# Side-chain recognition of ribosomal protein bS20 by a minibinder

The target was small ribosomal subunit protein bS20 from a Planctomycetota bacterium.

Target sequence: MANSLQAKKRIRQNEKSRLRNKGAKSEIKTLTKKFHSMVESQDKAGAESAFQELSSCLDKAAKNNLYHRNNIARQKSTIAGLLAGLNG

Starting binder sequence: QSFRSRLNEIMFGLMEEALEADQGKELDEIYDQLSREINELFEREDSMSEEEREEALERLRRQAREYARDVRELREELEREYEEEEEDQ

Computed backbone of the complex, before any changes:
């Protein structure tokens, strides 16, 4: 267990990280819903545009350490597959 | 609602849960297994009877609910540990 000073520093850093993460996760949720809507309406051009926007947001989240890169790679693979289903 | 649309709903639900937090290898492997099964069903749709489609959807929904529950339990456990550390300091 870290000493009291190190524990307090970790707590402050965790709170800042949580607030930043909350905003970024909200943006990802919004873009995910947008992509889902375009897929459900079979709007291929809209889905491709939303895919690029969501993919960029996911890459930024990995760069900012919101998620491990493996999680982001996993989610990008998921949305690529969903987009491919529209073309098939 | 089409079979593909129902599979898409399940897959988006899994994705939303995975984006709540990083989850570790066991939950990541469950996600990957379910994703593979969904993709296989996309490819097999035309060869399946309606009964086979309903059975597959029922199983996937049950597994997706279990996955979502496990994700929530992990997140709640981590939140409790964080709150306990603050109280102890």
């Amino acid at each position: 267990m870290a000493n009291s000073l190190q524990a307090k520093k970790r707590i402050r850093q965790n709170e800042k990280s949580r607030l930043r993460n909350k905003g970024a996760k909200s943006e990802i949720k919004t873009l995910t819903k947008k992509f889902h809507s375009m897929v459900e309406s079979q709007d291929k051009a809209g889905a491709e545009s939303a895919f690029q926007e969501l993919s960029s947001c996911l890459d930024k989240a990995a760069k900012n350490n919101l998620y491990h890169r493996n999680n982001i790679a996993r989610q990008k693979s998921t949305i690529a597959g969903l987009l491919a289903g529209l073309n098939g | 609602q089409s079979f593909r649309s129902r599979l898409n709903e399940i897959m988006f639900g899994l994705m939303e849960e995975a984006l709540e937090a990083d989850q570790g290898k066991e939950l990541d492997e469950i996600y990957d297994q379910l994703s593979r099964e969904i993709n296989e069903l996309f490819e097999r749709e035309d060869s399946m009877s309606e009964e086979e489609r309903e059975e597959a959807l029922e199983r996937l929904r049950r597994q997706a609910r279990e996955y979502a529950r496990d994700v929530r339990e992990l997140r709640e456990e981590l939140e409790r540990e964080y709150e306990e550390e603050e109280e102890d300091q």

All structures and binding outcomes described here were computed, and none came from experiment.

## Round 1: M15L

With M15L, the binder was predicted to match the reference, at this point the starting design. In the binder's first helix, methionine had rested against target T32, Q75 and I79. Leucine kept I79 and exchanged the others for T78, so either hydrophobic side chain seemed to serve. The mutation was not retained.

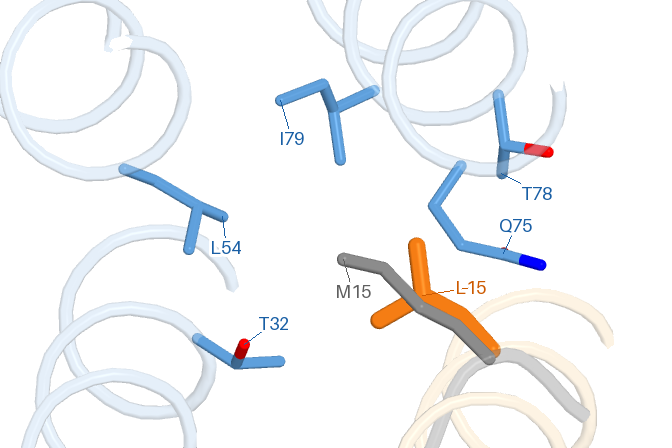
M15L with target T32, Q75, T78 and I79, showing the old side chain in gray, the new in orange and target residues in blue. These views use one predicted model apiece and draw its polar contacts as dashes; some don't hold up in repeat predictions, and the text doesn't count them.

## Round 2: E85P

E85P was expected to leave binding about as it was, and the reference stood. Near the end of the binder's third helix, glutamate had only grazed target I11, and proline made no lasting contact. Proline disrupts helices, but so near the terminus that probably mattered little.

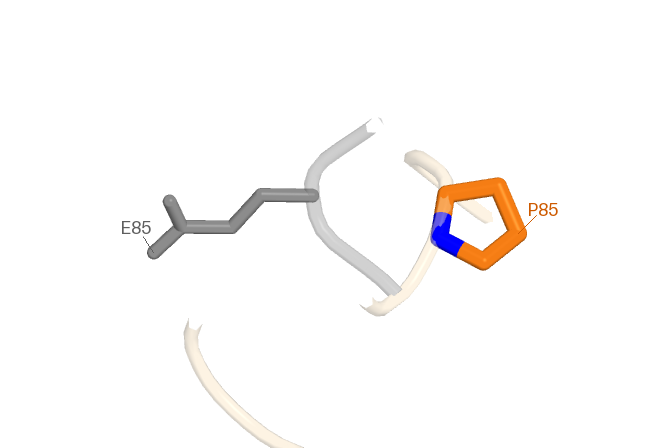
E85P, with no target residue near enough to draw.

## Round 3: D28N

D28N was modeled next and appeared to leave binding essentially unaffected. Aspartate, in the binder's second helix, had formed a salt bridge with target R74. Asparagine stayed against that arginine and hydrogen-bonded to it, suggesting that a neutral polar group could stand in for the charge. The reference kept D28.

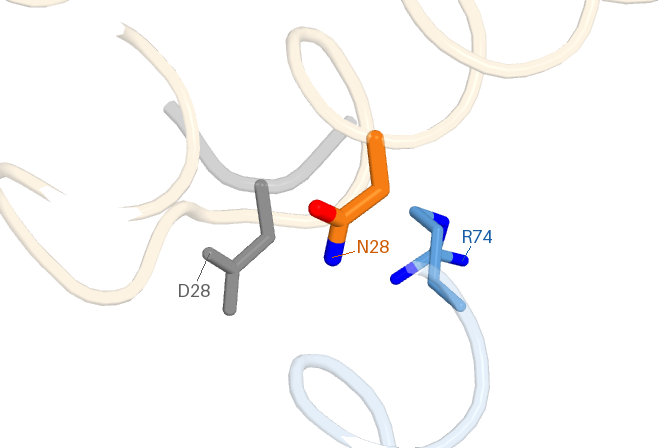
D28N beside target R74.

## Round 4: L19E

The predicted effect of L19E on affinity was severely detrimental, and it was discarded. Leucine, late in the binder's first helix, had packed against target Y67 and Q75 while its backbone hydrogen-bonded to Y67. The variant could not be placed reliably on the target, so its contacts were unknown. The cost of burying a carboxylate in place of a hydrocarbon was a plausible cause.

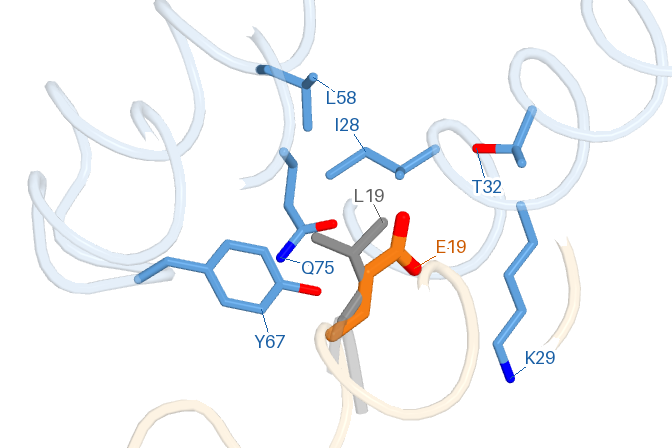
L19E, laid onto the earlier design's pose, with target I28, K29, T32, L58, Y67 and Q75.

## Round 5: D28L

The binder carrying D28L underperformed the reference in predicted binding and was set aside. Leucine left target R74 and lay against N71, while binder L19 and E20 lost their backbone hydrogen bonds to target Y67 and K25. Since asparagine had been tolerated, the position appeared to need a polar partner for the arginine, charged or not.

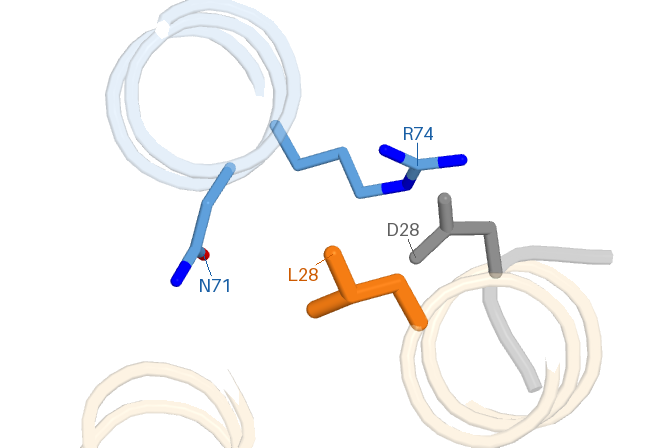
D28L with target N71 and R74.

## Round 6: D22E

With D22E, the reference remained the better predicted binder. From the loop after the binder's first helix, aspartate had nestled against target Y67 and H68, hydrogen-bonding to the H68 backbone and to N71. Glutamate gave all this up for a salt bridge with target K25. The charge was unchanged, so the fit probably depended on aspartate's shorter reach.

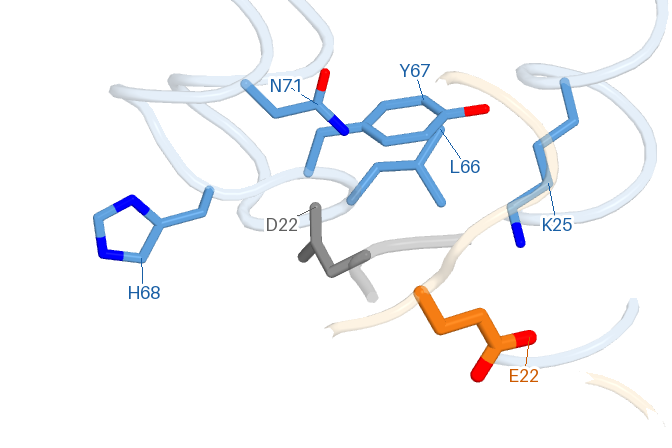
D22E with target K25, L66, Y67, H68 and N71.

## Round 7: S35R

S35R was expected to improve binding and became the new reference. Serine, in the binder's second helix, had made no stable contact. Arginine reached across to pack against target T78 and hydrogen-bond to both T78 and the R74 backbone. Those bonds apparently outweighed the nearness of R74's own positive charge. Binder E86 also lost an unfavorable approach to target E15, which may have helped.

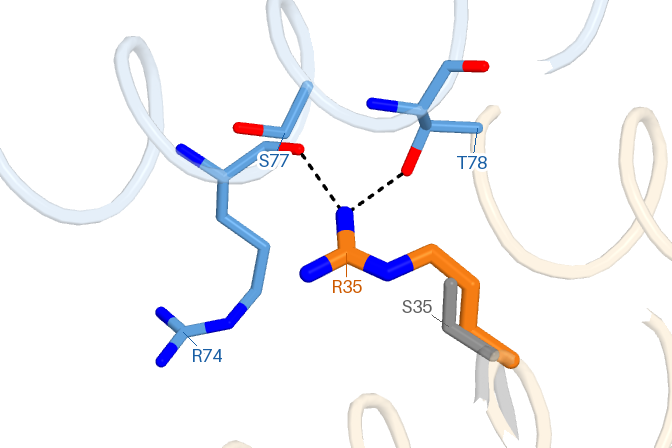
S35R with target R74, S77 and T78.

## Round 8: Q23G

In the model, Q23G appeared to make little difference to binding, and it was not kept. Neither residue at this binder loop position held a contact with the target. Elsewhere, binder E20 lost its backbone hydrogen bond to target K25 and binder Y82 gained one to target N14, perhaps an even exchange.

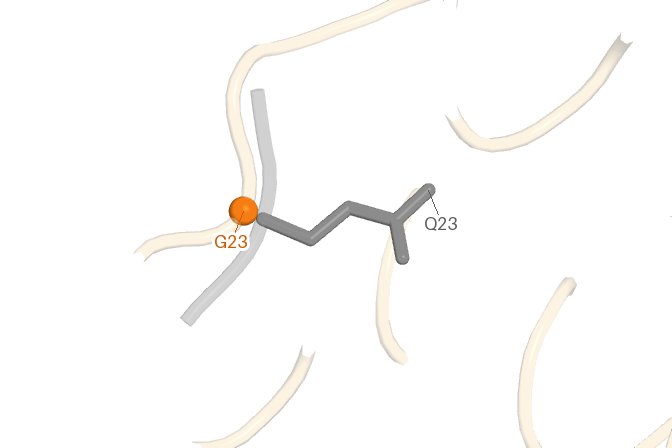
Q23G, with no target residue within drawing range.

## Round 9: Y82F

No appreciable effect on affinity was expected from Y82F, and the reference was unchanged. This tyrosine of the binder's third helix had touched target N14 and R18 in the starting design, but had no steady partner in the reference. Phenylalanine lay against target K16 instead. Such shifting contacts suggested a peripheral position with little use for the hydroxyl.

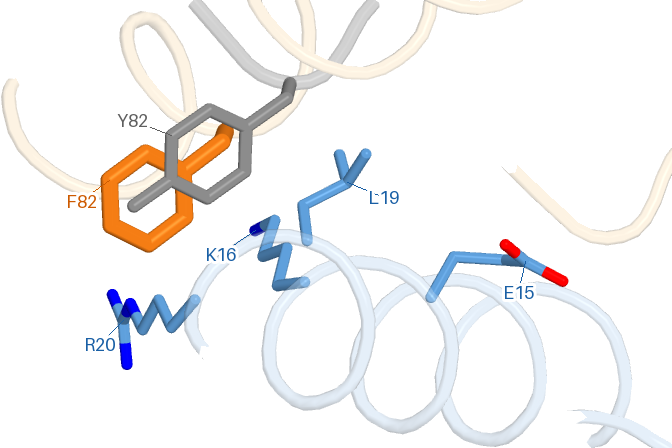
Y82F with target E15, K16, L19 and R20.

## Round 10: N39F

The binder carrying N39F outperformed the reference in predicted binding and replaced it, now holding both R35 and F39. Asparagine, one helical turn beyond R35, had not engaged the target. Phenylalanine covered target G81 and L82, where glycine's lack of a side chain probably left room for the ring. Binder F42 also met target L82, and binder M15 moved from target Q75 to T78.

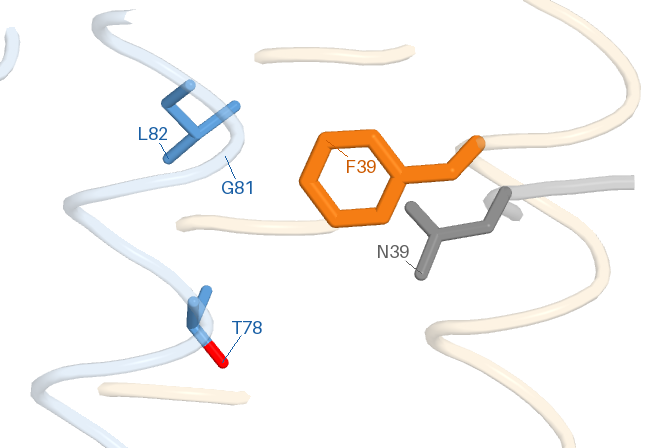
N39F with target T78, G81 and L82.

## Round 11: D22Y

With D22Y, the reference again remained the better predicted binder. Tyrosine kept none of aspartate's contacts with target Y67, H68 and N71, and the backbone hydrogen bonds of binder L19 and E20 disappeared. Binder A21 and Q23 picked up target N71 and H68, respectively, apparently without making up the loss. Like glutamate, tyrosine seemed too long for the site.

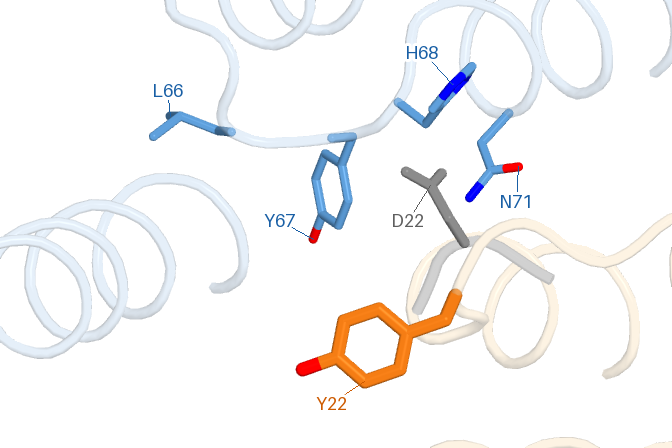
D22Y with target L66, Y67, H68 and N71.

## Round 12: Y31K

Y31K was expected to weaken binding greatly and was dropped. From the binder's second helix, tyrosine had packed against target R74 and Q75 and hydrogen-bonded to Q75 and T78. Lysine only brushed these residues. Binder R35 lost its hydrogen bonds to target R74 and T78, and binder D22 lost its bond to N71, suggesting that the ring had supported its neighbors.

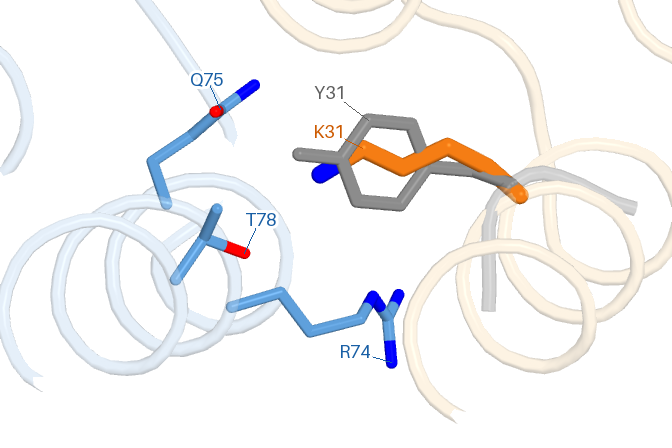
Y31K with target R74, Q75 and T78.

## Round 13: Y31Q

Modeled next, Y31Q appeared to impair binding severely, and Y31 stayed. Glutamine hydrogen-bonded to target R74 but reproduced neither the ring's packing nor its bonds to Q75 and T78. Binder D22 and R35 lost the same bonds as with lysine, although R35 found target S77. Because glutamine is neutral, the loss of tyrosine's shape and hydroxyl explained both results better than charge repulsion did.

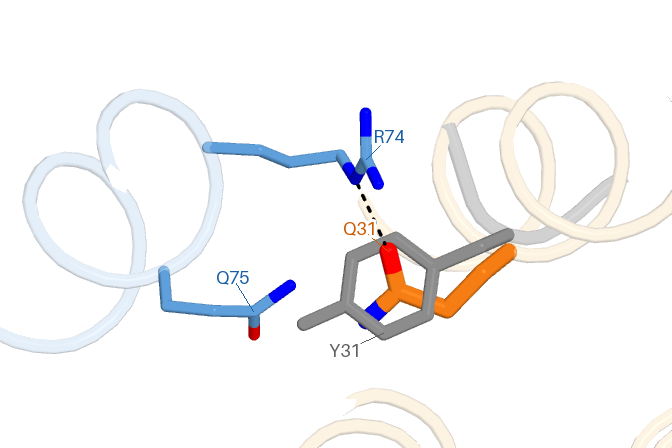
Y31Q with target R74 and Q75, the old binder laid onto the new pose.

## Round 14: M11I

The expected effect of M11I on affinity was negligible, so the reference kept methionine. Both side chains packed from the binder's first helix against target T78 and L82. This patch seemed to call for hydrophobic bulk while tolerating a branched shape.

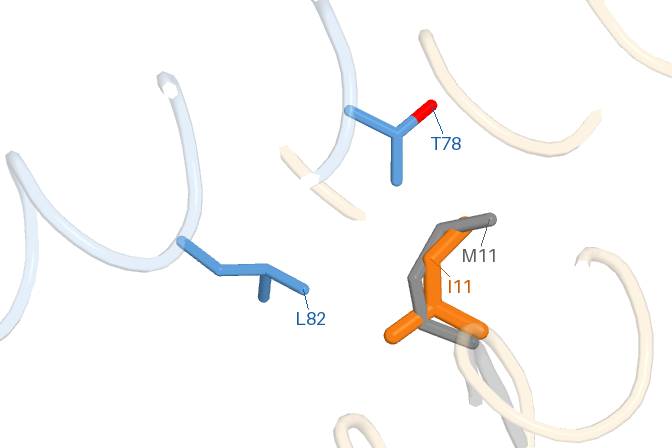
M11I with target T78 and L82.

## Round 15: F42K

The binder carrying F42K roughly matched the reference in predicted binding and was not adopted. Phenylalanine, in the binder's second helix, had leaned on target L82, which lysine scarcely reached. That contact seemed dispensable, suggesting that the earlier gain from N39F owed little to F42.

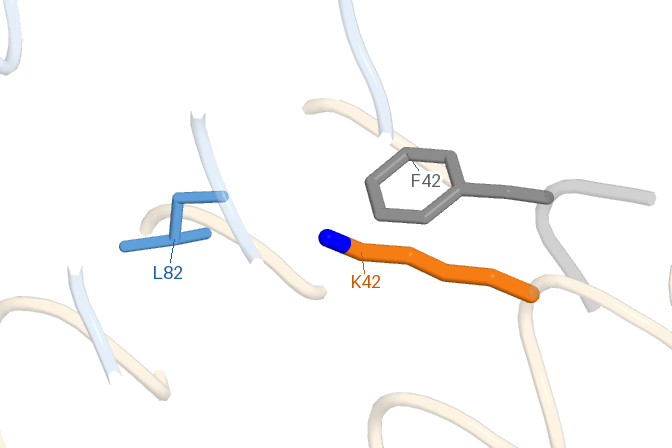
F42K beside target L82.

## Round 16: E85M

With E85M, the binder was predicted to equal the reference, which stayed in place. Neither glutamate nor methionine held on to the target from this end of the third helix, so the added hydrophobic surface apparently had nothing to cover.

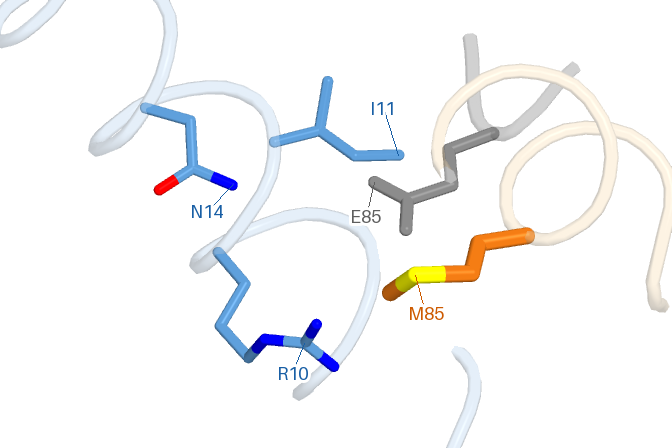
E85M with target R10, I11 and N14.

## Round 17: E85D

E85D was expected to leave binding much as it was and was not carried forward. The shorter acid likewise found no stable partner. Together with proline and methionine, it marked binder position 85 as lying outside the working interface.

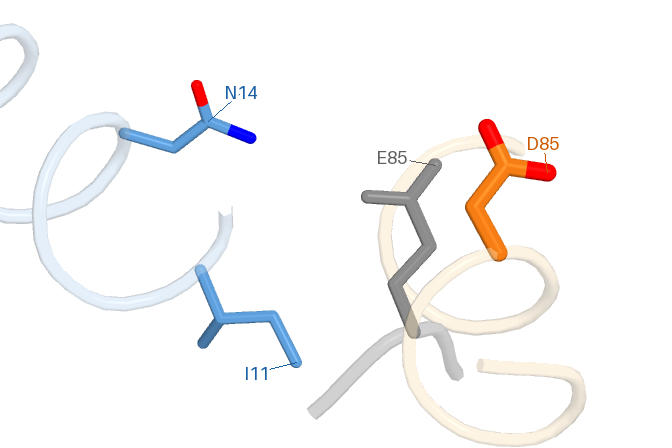
E85D with target I11 and N14.

## Round 18: D22F

When D22F was modeled, it appeared to impair binding, and the reference stood. The binder shifted, and phenylalanine lay against target E15 and L19, having abandoned Y67, H68 and N71. Binder L19 and E20 lost their backbone hydrogen bonds, and a new salt bridge from binder E81 to target R12 evidently did not compensate. Every larger residue tried here had forfeited aspartate's contacts.

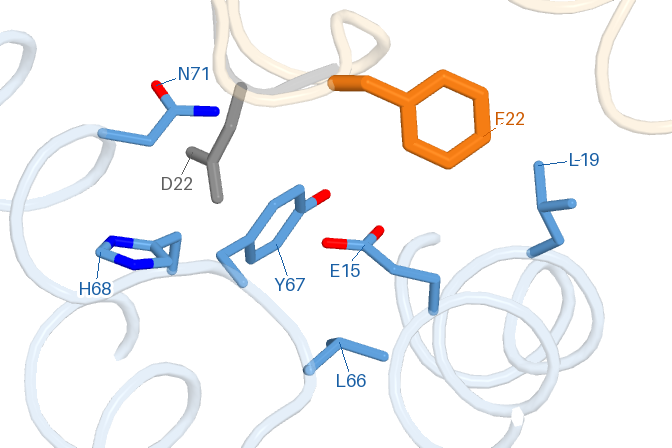
D22F with target E15, L19, L66, Y67, H68 and N71.

## What the predictions favored

The best design carried S35R/N39F. It had a confidently modeled interface and was predicted to bind far better than the starting design.

Final binder sequence: QSFRSRLNEIMFGLMEEALEADQGKELDEIYDQLRREIFELFEREDSMSEEEREEALERLRRQAREYARDVRELREELEREYEEEEEDQ

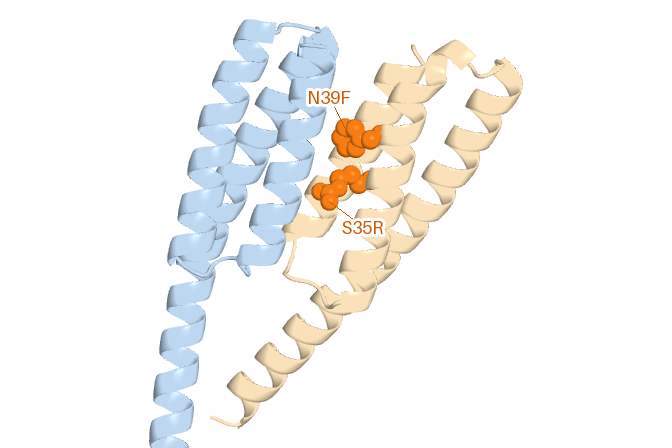
The final complex, with the target in pale blue, the binder in pale orange and the S35R/N39F side chains as orange spheres.

The predictions favored a binder whose first two helices and connecting loop engaged the target from Y67 to L82. Binder position 19 suited a hydrophobic leucine against target L58, Y67 and Q75. Position 22 needed a short aspartate for the target's H68 backbone and N71, and position 31 a tyrosine for R74, Q75 and T78. Position 28 needed a polar partner for target R74, either aspartate or asparagine.

The predicted gains came from extending unengaged side chains along the same target helix: arginine at binder position 35 toward R74 and T78, and phenylalanine at 39 over G81 and L82. Binder positions 11 and 15 each accepted another hydrophobic residue, while 23, 42, 82 and 85 were indifferent to the mutations tried.

The models argued most strongly against an acid at binder position 19 and a flexible polar replacement for its Y31. They also disfavored a larger residue at 22, even one of the same charge, and a nonpolar one at 28.